# A nanobody against the toxin RelE: substitutions at the interface

The target is RelE from Alteromonadales, the toxin half of a toxin–antitoxin pair; RelE toxins typically cut messenger RNA on the ribosome. The sequence used may be one domain of the protein. The binder is a nanobody of 116 residues. Structures and outcomes alike are computed: each result is a predicted change in binding, and none has been measured.

Target, RelE: MTEKLKNKHVGTHFTVEHCDKAIDSFEDALVSVSPHKKKKTVTNAIIQLIDRLANGKRMSKENFPQEGNLPQGKGKFNAFKKIPVRAYCWLSTKHPNTYFISHYTYKDKQKLDKRDIDKVHANWNSKEK

Starting nanobody: QVQLVESGGGLVRTGGSLRLSCAASGSSLSSYVVKWYRQAPGLQREWIATIPPEMEPNYASSVEGRFTGSRENEETVYLYLNNLEPEDTAVYYCEVYDSKTGRNYWGQGTQVTVSS

Predicted starting complex, target first:
Amino acid sequence: MTEKLKNKHVGTHFTVEHCDKAIDSFEDALVSVSPHKKKKTVTNAIIQLIDRLANGKRMSKENFPQEGNLPQGKGKFNAFKKIPVRAYCWLSTKHPNTYFISHYTYKDKQKLDKRDIDKVHANWNSKEK
Amino acid sequence: QVQLVESGGGLVRTGGSLRLSCAASGSSLSSYVVKWYRQAPGLQREWIATIPPEMEPNYASSVEGRFTGSRENEETVYLYLNNLEPEDTAVYYCEVYDSKTGRNYWGQGTQVTVSS
């Protein structure tokens, strides 16, 4: 059975919630994943990472690095750093115990992109202001 | 129900250091995400750090590079305050969320005073 991303994942430590169009961006990133059967494997891996995060389980520096700065001195945002799909997320200061997933990208490079930073900041402004 | 106790505050000169502690009465903090806040007189409570189990801490930009969260044992979560400045003068609080009760719990705070 194919699992799908839920908009909101509630765990023992955090709620992990997708920003507007974040799930759409996941579907867009999956287009680049081949062969087709790997899309299910990637989806399941992402669901597992979200569940681990929501339950406060170990997330290594290699798999969950801090990336760029959030606006207004509110800390840094993280990525799920697992090839081939990357997600960017941050821990809310306004919403208690909530991680927001900004968006997903298909990852064929290692560096944080200005376009990704801009998307994180736009989504942060939408959720935190 | 979680009962938190902060300790380690005090009076220190500019440039000094302190180590704050957060402990839960009768239990460990090994599975809790611990957040640190501070409140200076007449100001709103300010988030300054989040120290999850098994993940890297995150810091407000006002304290990044000077303050360090640490889990050195299963019972106590520490916040090391280095290169303290007068604007760091505040009551410091730790806070956890307990999924069993669905509530956030706060300690009563520990005073940090930084003199010129």

Residues are numbered sequentially along each chain, not by an antibody scheme.

The site on RelE is made mostly of loops, with Leu53 from a helix and Leu91 from a strand. It combines nonpolar residues (Phe14, Leu53, Met59, Leu91) with basic ones (Lys61, Lys74, Lys76). In the starting nanobody, CDR1 places Val33 on Phe14. In CDR2, Met55 covers Phe14, Leu53, Gly56 and Met59, while Thr50 meets Leu91 and Pro53 meets His13. Glu56 forms a salt bridge with Lys61, and framework Glu64 forms one with Lys76. Framework Trp47 and Ser61 contact Lys74/Thr93 and Gly73. In CDR3, Tyr97 rests on Asn97 of the target. This design is the first template.

## 1. P57H/Y97T

This variant changes Pro57 in CDR2 and Tyr97 in CDR3. Its computed binding goes down, so the template stays. His57 keeps the backbone hydrogen bond to target Gln66, but Thr97 touches Pro96 instead of Asn97, and the binder's Glu56 loses its salt bridge with Lys61. Threonine's small, non-aromatic side chain may cover this loop poorly, though the two substitutions cannot be separated.

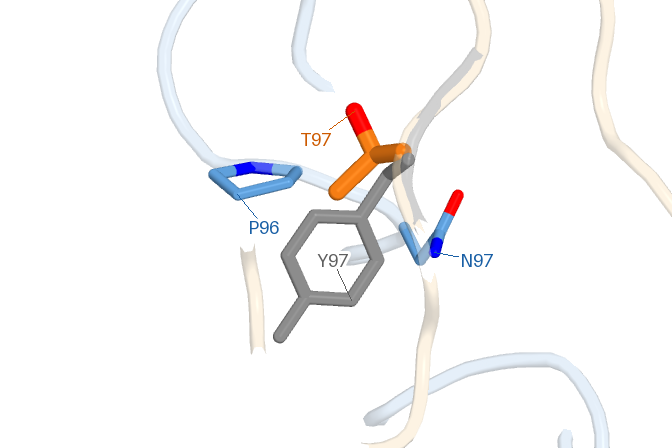
Close-up of Y97T, with the old side chain in gray, the new one in orange and target residues Pro96 and Asn97 in blue; the old binder is laid onto the new pose. Dashes in these pictures mark polar contacts in a single prediction; the text goes by what most predictions agree on, which may be fewer bonds.

## 2. Y97L

Here Tyr97 alone becomes leucine. The variant scores below the template, which is retained. Leu97 touches both Pro96 and Asn97 of the target, where Tyr97 meets only Asn97, so the number of neighbors does not explain the predicted loss. Leucine lacks tyrosine's aromatic ring and hydroxyl, and that difference may matter here.

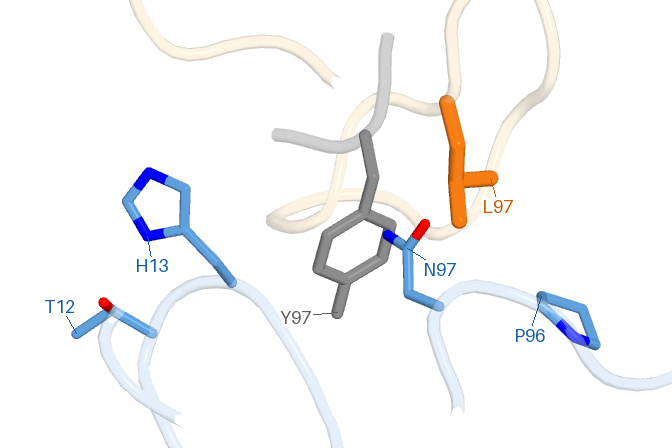
Close-up of Y97L, with target residues Thr12, His13, Pro96 and Asn97.

## 3. N58H/K100S

The substitutions fall at Asn58 in CDR2 and Lys100 in CDR3. Predicted affinity is higher, and the variant becomes the new template. Asn58 packs against Gly75 and its side chain hydrogen-bonds to the backbone of Lys76; His58 gives these up and packs against Leu91. Neither Lys100 nor Ser100 has a steady target contact. The larger, aromatic histidine plausibly suits nonpolar Leu91, but this pair does not show how the gain is shared.

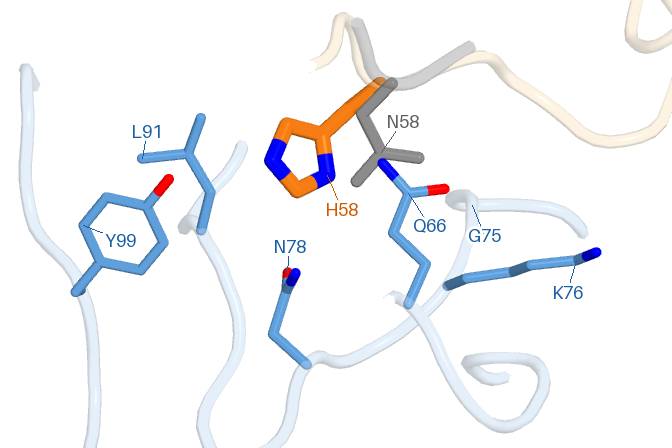
Close-up of N58H, with target residues Gln66, Gly75, Lys76, Asn78, Leu91 and Tyr99.

## 4. S31A/Y97K

This variant alters Ser31 in CDR1 and returns to Tyr97. Computed binding drops sharply, and the template is unchanged. Ala31 preserves the backbone hydrogen bond to target His13. Tyr97 now lies against both Pro96 and Asn97, whereas Lys97 holds only Pro96. Exchanging an aromatic ring for a flexible charged chain may be costly, although the paired S31A leaves that unproven.

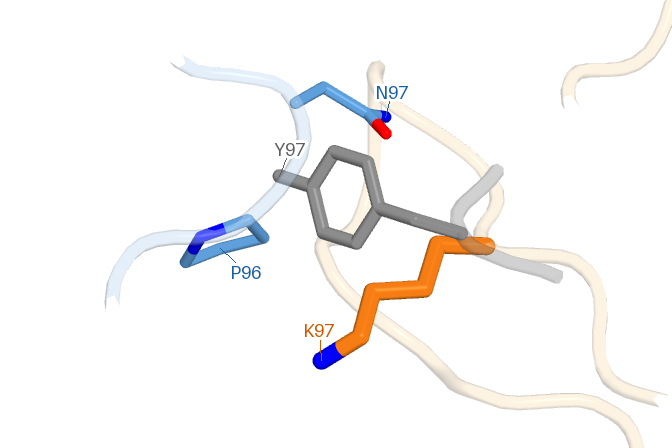
Close-up of Y97K, with target residues Pro96 and Asn97.

## 5. Y59H

Tyr59, near the end of CDR2, becomes histidine. The result is a predicted loss, and the template carries on. Tyr59 only grazes Lys74 and Gly75 of the target; His59 grazes Gly75 alone. Histidine's smaller side chain may give less cover, but such faint contacts explain little.

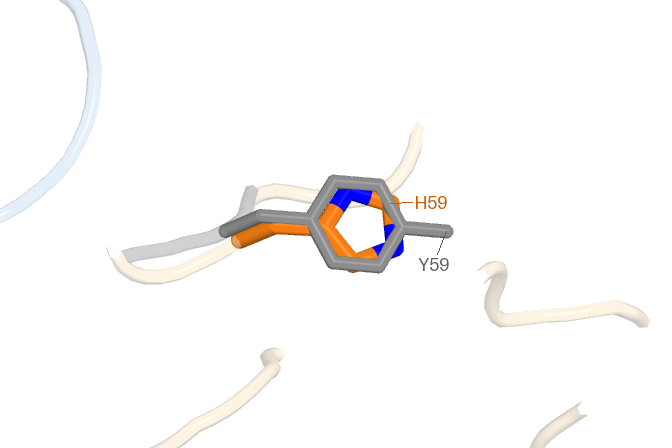
Close-up of Y59H; no target residue is close enough to be drawn.

## 6. V33Y

In CDR1, Val33 is replaced by tyrosine. The variant scores far below the template, which remains in place. Val33 packs against target Phe14. For Tyr33 the predicted placement is too uncertain for its contacts to be read. One possible reason is size: tyrosine is much bulkier than valine and may not fit in the same space.

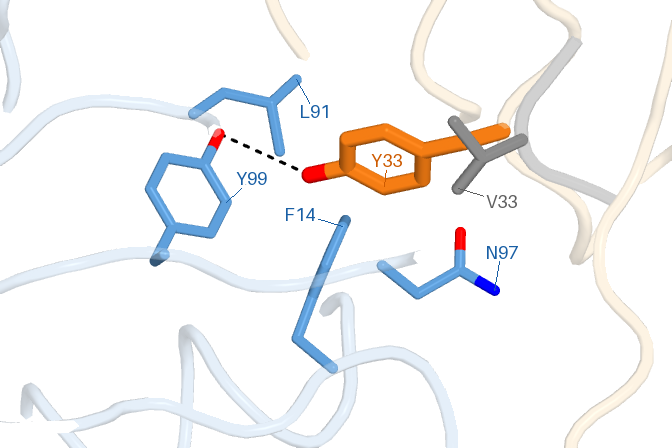
Close-up of V33Y, with target residues Phe14, Leu91, Asn97 and Tyr99.

## 7. E54Y

Glu54 in CDR2 is exchanged for tyrosine. Predicted affinity is much lower, and the template is kept. Glu54 makes only light contact with Gly56, Arg58 and Met59 of the target, and the tyrosine variant yields no reliable arrangement to compare. The substitution removes a negative charge close to Arg58, which may contribute.

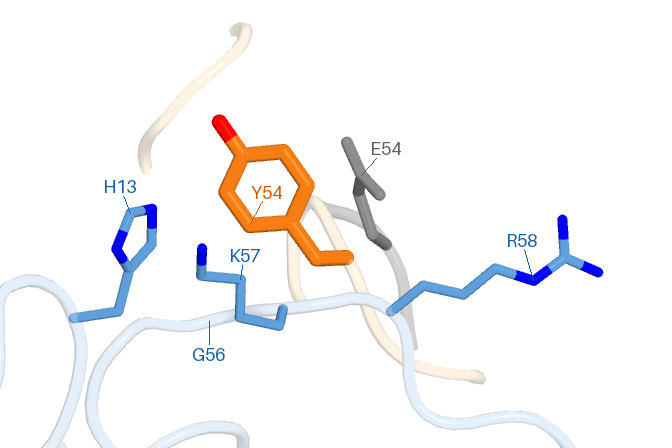
Close-up of E54Y, laid onto the earlier design's pose, with target residues His13, Gly56, Lys57 and Arg58.

## 8. M55Y

Met55, in the middle of CDR2, becomes tyrosine. Computed binding falls steeply, so the template does not change. Yet the contacts look richer: Tyr55 keeps Phe14, Leu53, Met59 and Tyr99, adds Gly56 and Lys57, and hydrogen-bonds through its side chain to the backbone of Lys57. The contacts therefore do not explain the result; the bulk of the ring is one possible cause.

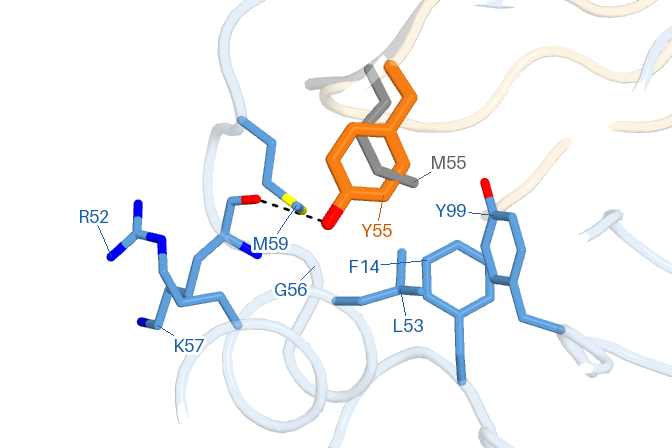
Close-up of M55Y, with target residues Phe14, Arg52, Leu53, Gly56, Lys57, Met59 and Tyr99.

## 9. S99N

Ser99 in CDR3 becomes asparagine. The variant scores above the template and replaces it. Ser99 has only a slight contact with target Thr12. The Asn99 side chain hydrogen-bonds to the backbone of Thr12 and to Asn97, and the binder's Tyr97 gains a backbone hydrogen bond to the same Asn97. Asparagine's longer, polar side chain probably reaches partners that serine cannot.

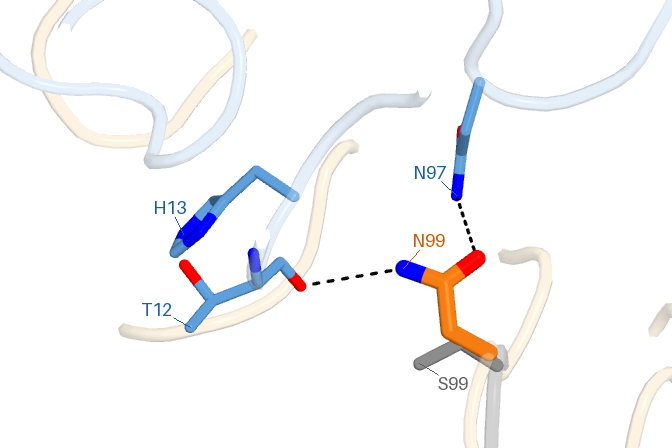
Close-up of S99N, with target residues Thr12, His13 and Asn97.

## 10. M55R

Met55 is now replaced by arginine. The outcome is a large predicted loss, and the template stands. Met55 sits among Leu53, Gly56, Phe64 and Tyr99 of the target, while the arginine variant has no dependable predicted pose. A positive charge is likely a poor match for these largely nonpolar surroundings.

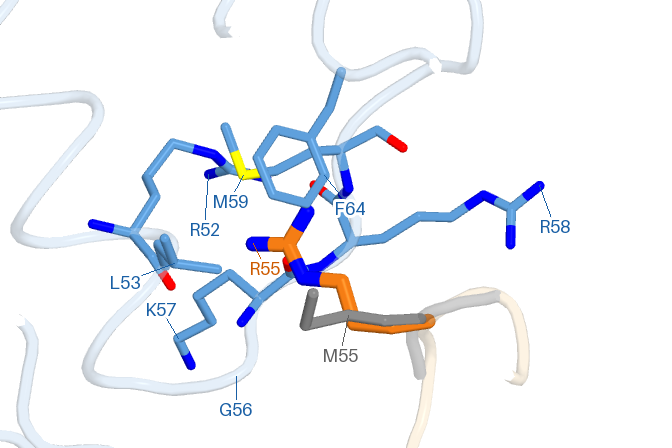
Close-up of M55R, laid onto the earlier design's pose, with target residues Arg52, Leu53, Gly56, Lys57, Arg58, Met59 and Phe64.

## 11. M55L

At the same position, methionine gives way to leucine. Computed binding goes up, and this variant becomes the template. Leu55 leaves Leu53 and Phe64 but packs against Phe14, Gly56, Met59 and Tyr99. Nearby, the binder's Glu54 now packs on Arg58 and hydrogen-bonds to its backbone, and Asn99 hydrogen-bonds to the backbone of His13. Leucine stays nonpolar and compact, which may let the neighboring residues settle.

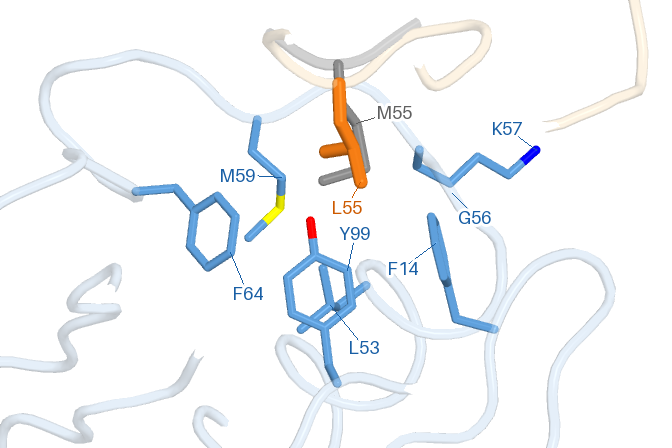
Close-up of M55L, with target residues Phe14, Leu53, Gly56, Lys57, Met59, Phe64 and Tyr99.

## 12. E56V/N99S

This variant changes Glu56 in CDR2 and restores serine at position 99 in CDR3. It scores below the template, which is kept. Val56 still packs on target Lys61, but without a negative charge. Ser99 has no steady contact, so the hydrogen bonds of Asn99 to His13 and Asn97 vanish, as does Tyr97's backbone bond to Asn97. The lost polar contacts fit the predicted decline, but the share of each substitution is unknown.

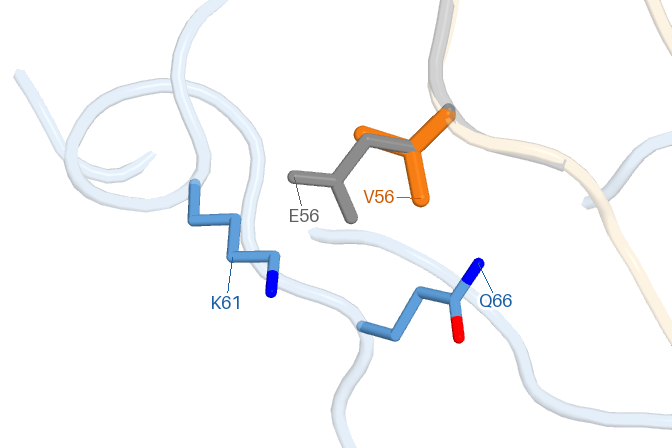
Close-up of E56V, with target residues Lys61 and Gln66.

## 13. P53I/Y59F

Both substitutions lie in CDR2. Predicted affinity is far lower, leaving the template as it was. Ile53 still packs on target His13, as Pro53 does, and Phe59 grazes Gly75 but no longer Lys74. Elsewhere, the binder's Pro52 loses Phe14 and Asn99 loses its bond to the His13 backbone. These losses agree with the direction of the result, but do not show which substitution causes it.

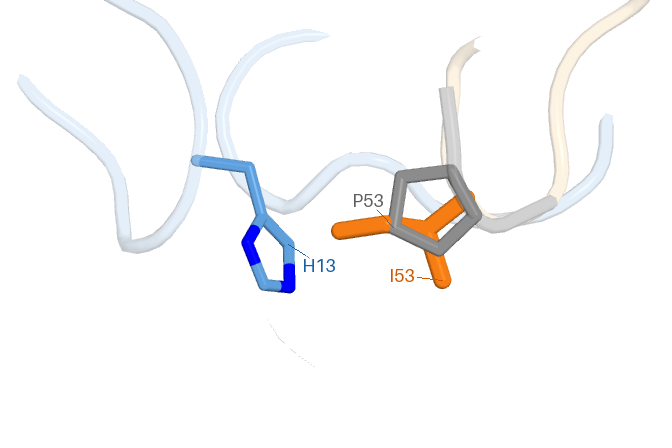
Close-up of P53I, with target residue His13.

## 14. E54T/Y97R

The pair joins Glu54 in CDR2 with Tyr97 in CDR3. Computed binding is far weaker, and the template persists. Thr54 gains contacts with Gly56, Lys57 and Met59 while keeping Arg58. Arg97 still covers Pro96 and Asn97 but lacks the backbone hydrogen bond to Asn97, and Asn99 exchanges its bonds to His13 and Asn97 for one to the backbone of Gly11. Together the substitutions make the binder more positive against a target surface rich in lysine and arginine, a plausible reason for the drop.

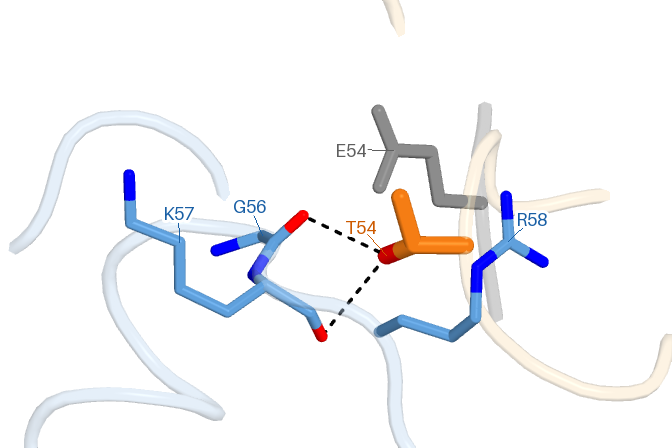
Close-up of E54T, with target residues Gly56, Lys57 and Arg58.

## 15. Y59F/Y97W

Tyr59 becomes phenylalanine and Tyr97 tryptophan. The outcome is a predicted loss, and the template is not replaced. Phe59 keeps the same faint contacts with Lys74 and Gly75. Trp97 still packs on Pro96 and Asn97, but its backbone bond to Asn97 disappears, along with both hydrogen bonds of Asn99. Tryptophan's greater size may disturb this polar network, though Y59F could also contribute.

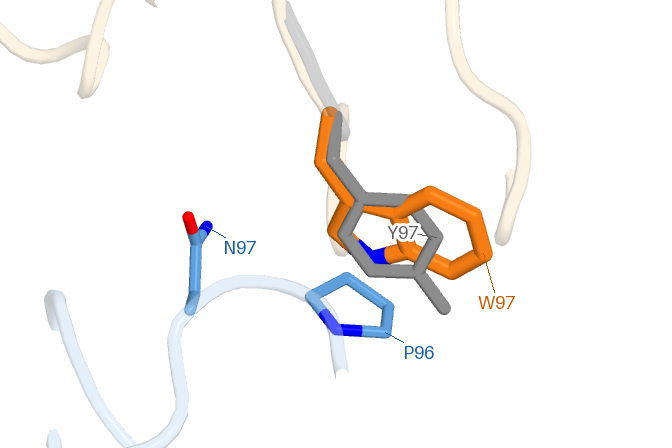
Close-up of Y97W, with target residues Pro96 and Asn97.

## 16. H58V

His58 in CDR2 is replaced by valine. The variant scores below the template, which holds its place. His58 packs on target Leu91 and hydrogen-bonds to Tyr99. Val58 only brushes Gln66, Gly75, Lys76 and Leu91, and the binder's Leu55 loses Gly56. Valine is smaller and its side chain cannot hydrogen-bond, which fits the predicted decline.

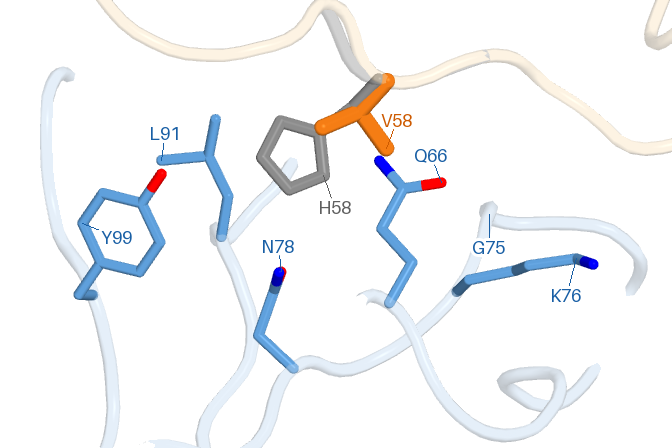
Close-up of H58V, with target residues Gln66, Gly75, Lys76, Asn78, Leu91 and Tyr99.

## The best design and what the target favors

The best design is the M55L variant, which carries N58H, K100S, S99N and M55L. Its computed binding is far above that of the starting nanobody, and its predicted interface is confident.

Final nanobody: QVQLVESGGGLVRTGGSLRLSCAASGSSLSSYVVKWYRQAPGLQREWIATIPPELEPHYASSVEGRFTGSRENEETVYLYLNNLEPEDTAVYYCEVYDNSTGRNYWGQGTQVTVSS

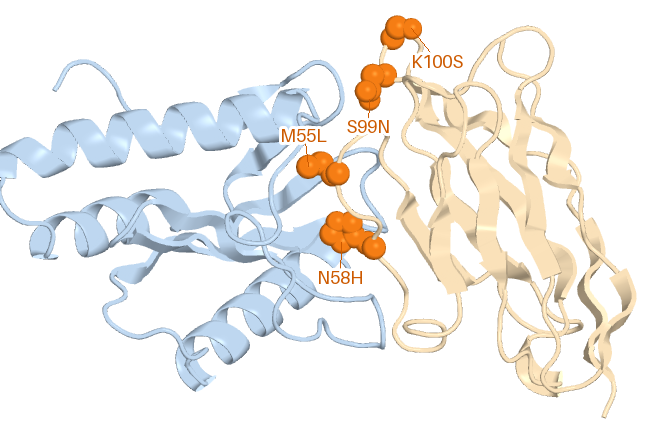
The whole final complex, with the target in pale blue, the binder in pale orange and the side chains that differ from the start as orange spheres.

The predictions favor a compact nonpolar side chain at binder position 55, against Phe14, Gly56, Met59 and Tyr99 of RelE: leucine scores above methionine, while tyrosine and arginine fall far below it. Valine at position 33, facing Phe14, is likewise better left small than enlarged to tyrosine.

At position 58, histidine serves Leu91 and Tyr99 better than valine does; its advantage over asparagine is likely but was seen only together with K100S. At position 99, asparagine is favored for its hydrogen bonds to the loops around His13 and Asn97.

Tyrosine is the safest choice at position 97, beside Pro96 and Asn97. Leucine is worse on its own, and threonine, lysine, arginine and tryptophan all appear in weaker pairs. Position 54 favors glutamate near Arg58: tyrosine alone is far worse, and threonine belongs to a poor pair. Glutamate at 56, facing Lys61, and proline at 53, on His13, also merit keeping, with less certainty because they were changed only in pairs. Tyr59 is better kept than changed to histidine, despite its faint contacts.

What to avoid, then, is bulk or charge at position 55, bulk at position 33, and loss of negative charge near the target's basic residues. Added contacts alone are a poor guide, as M55Y shows.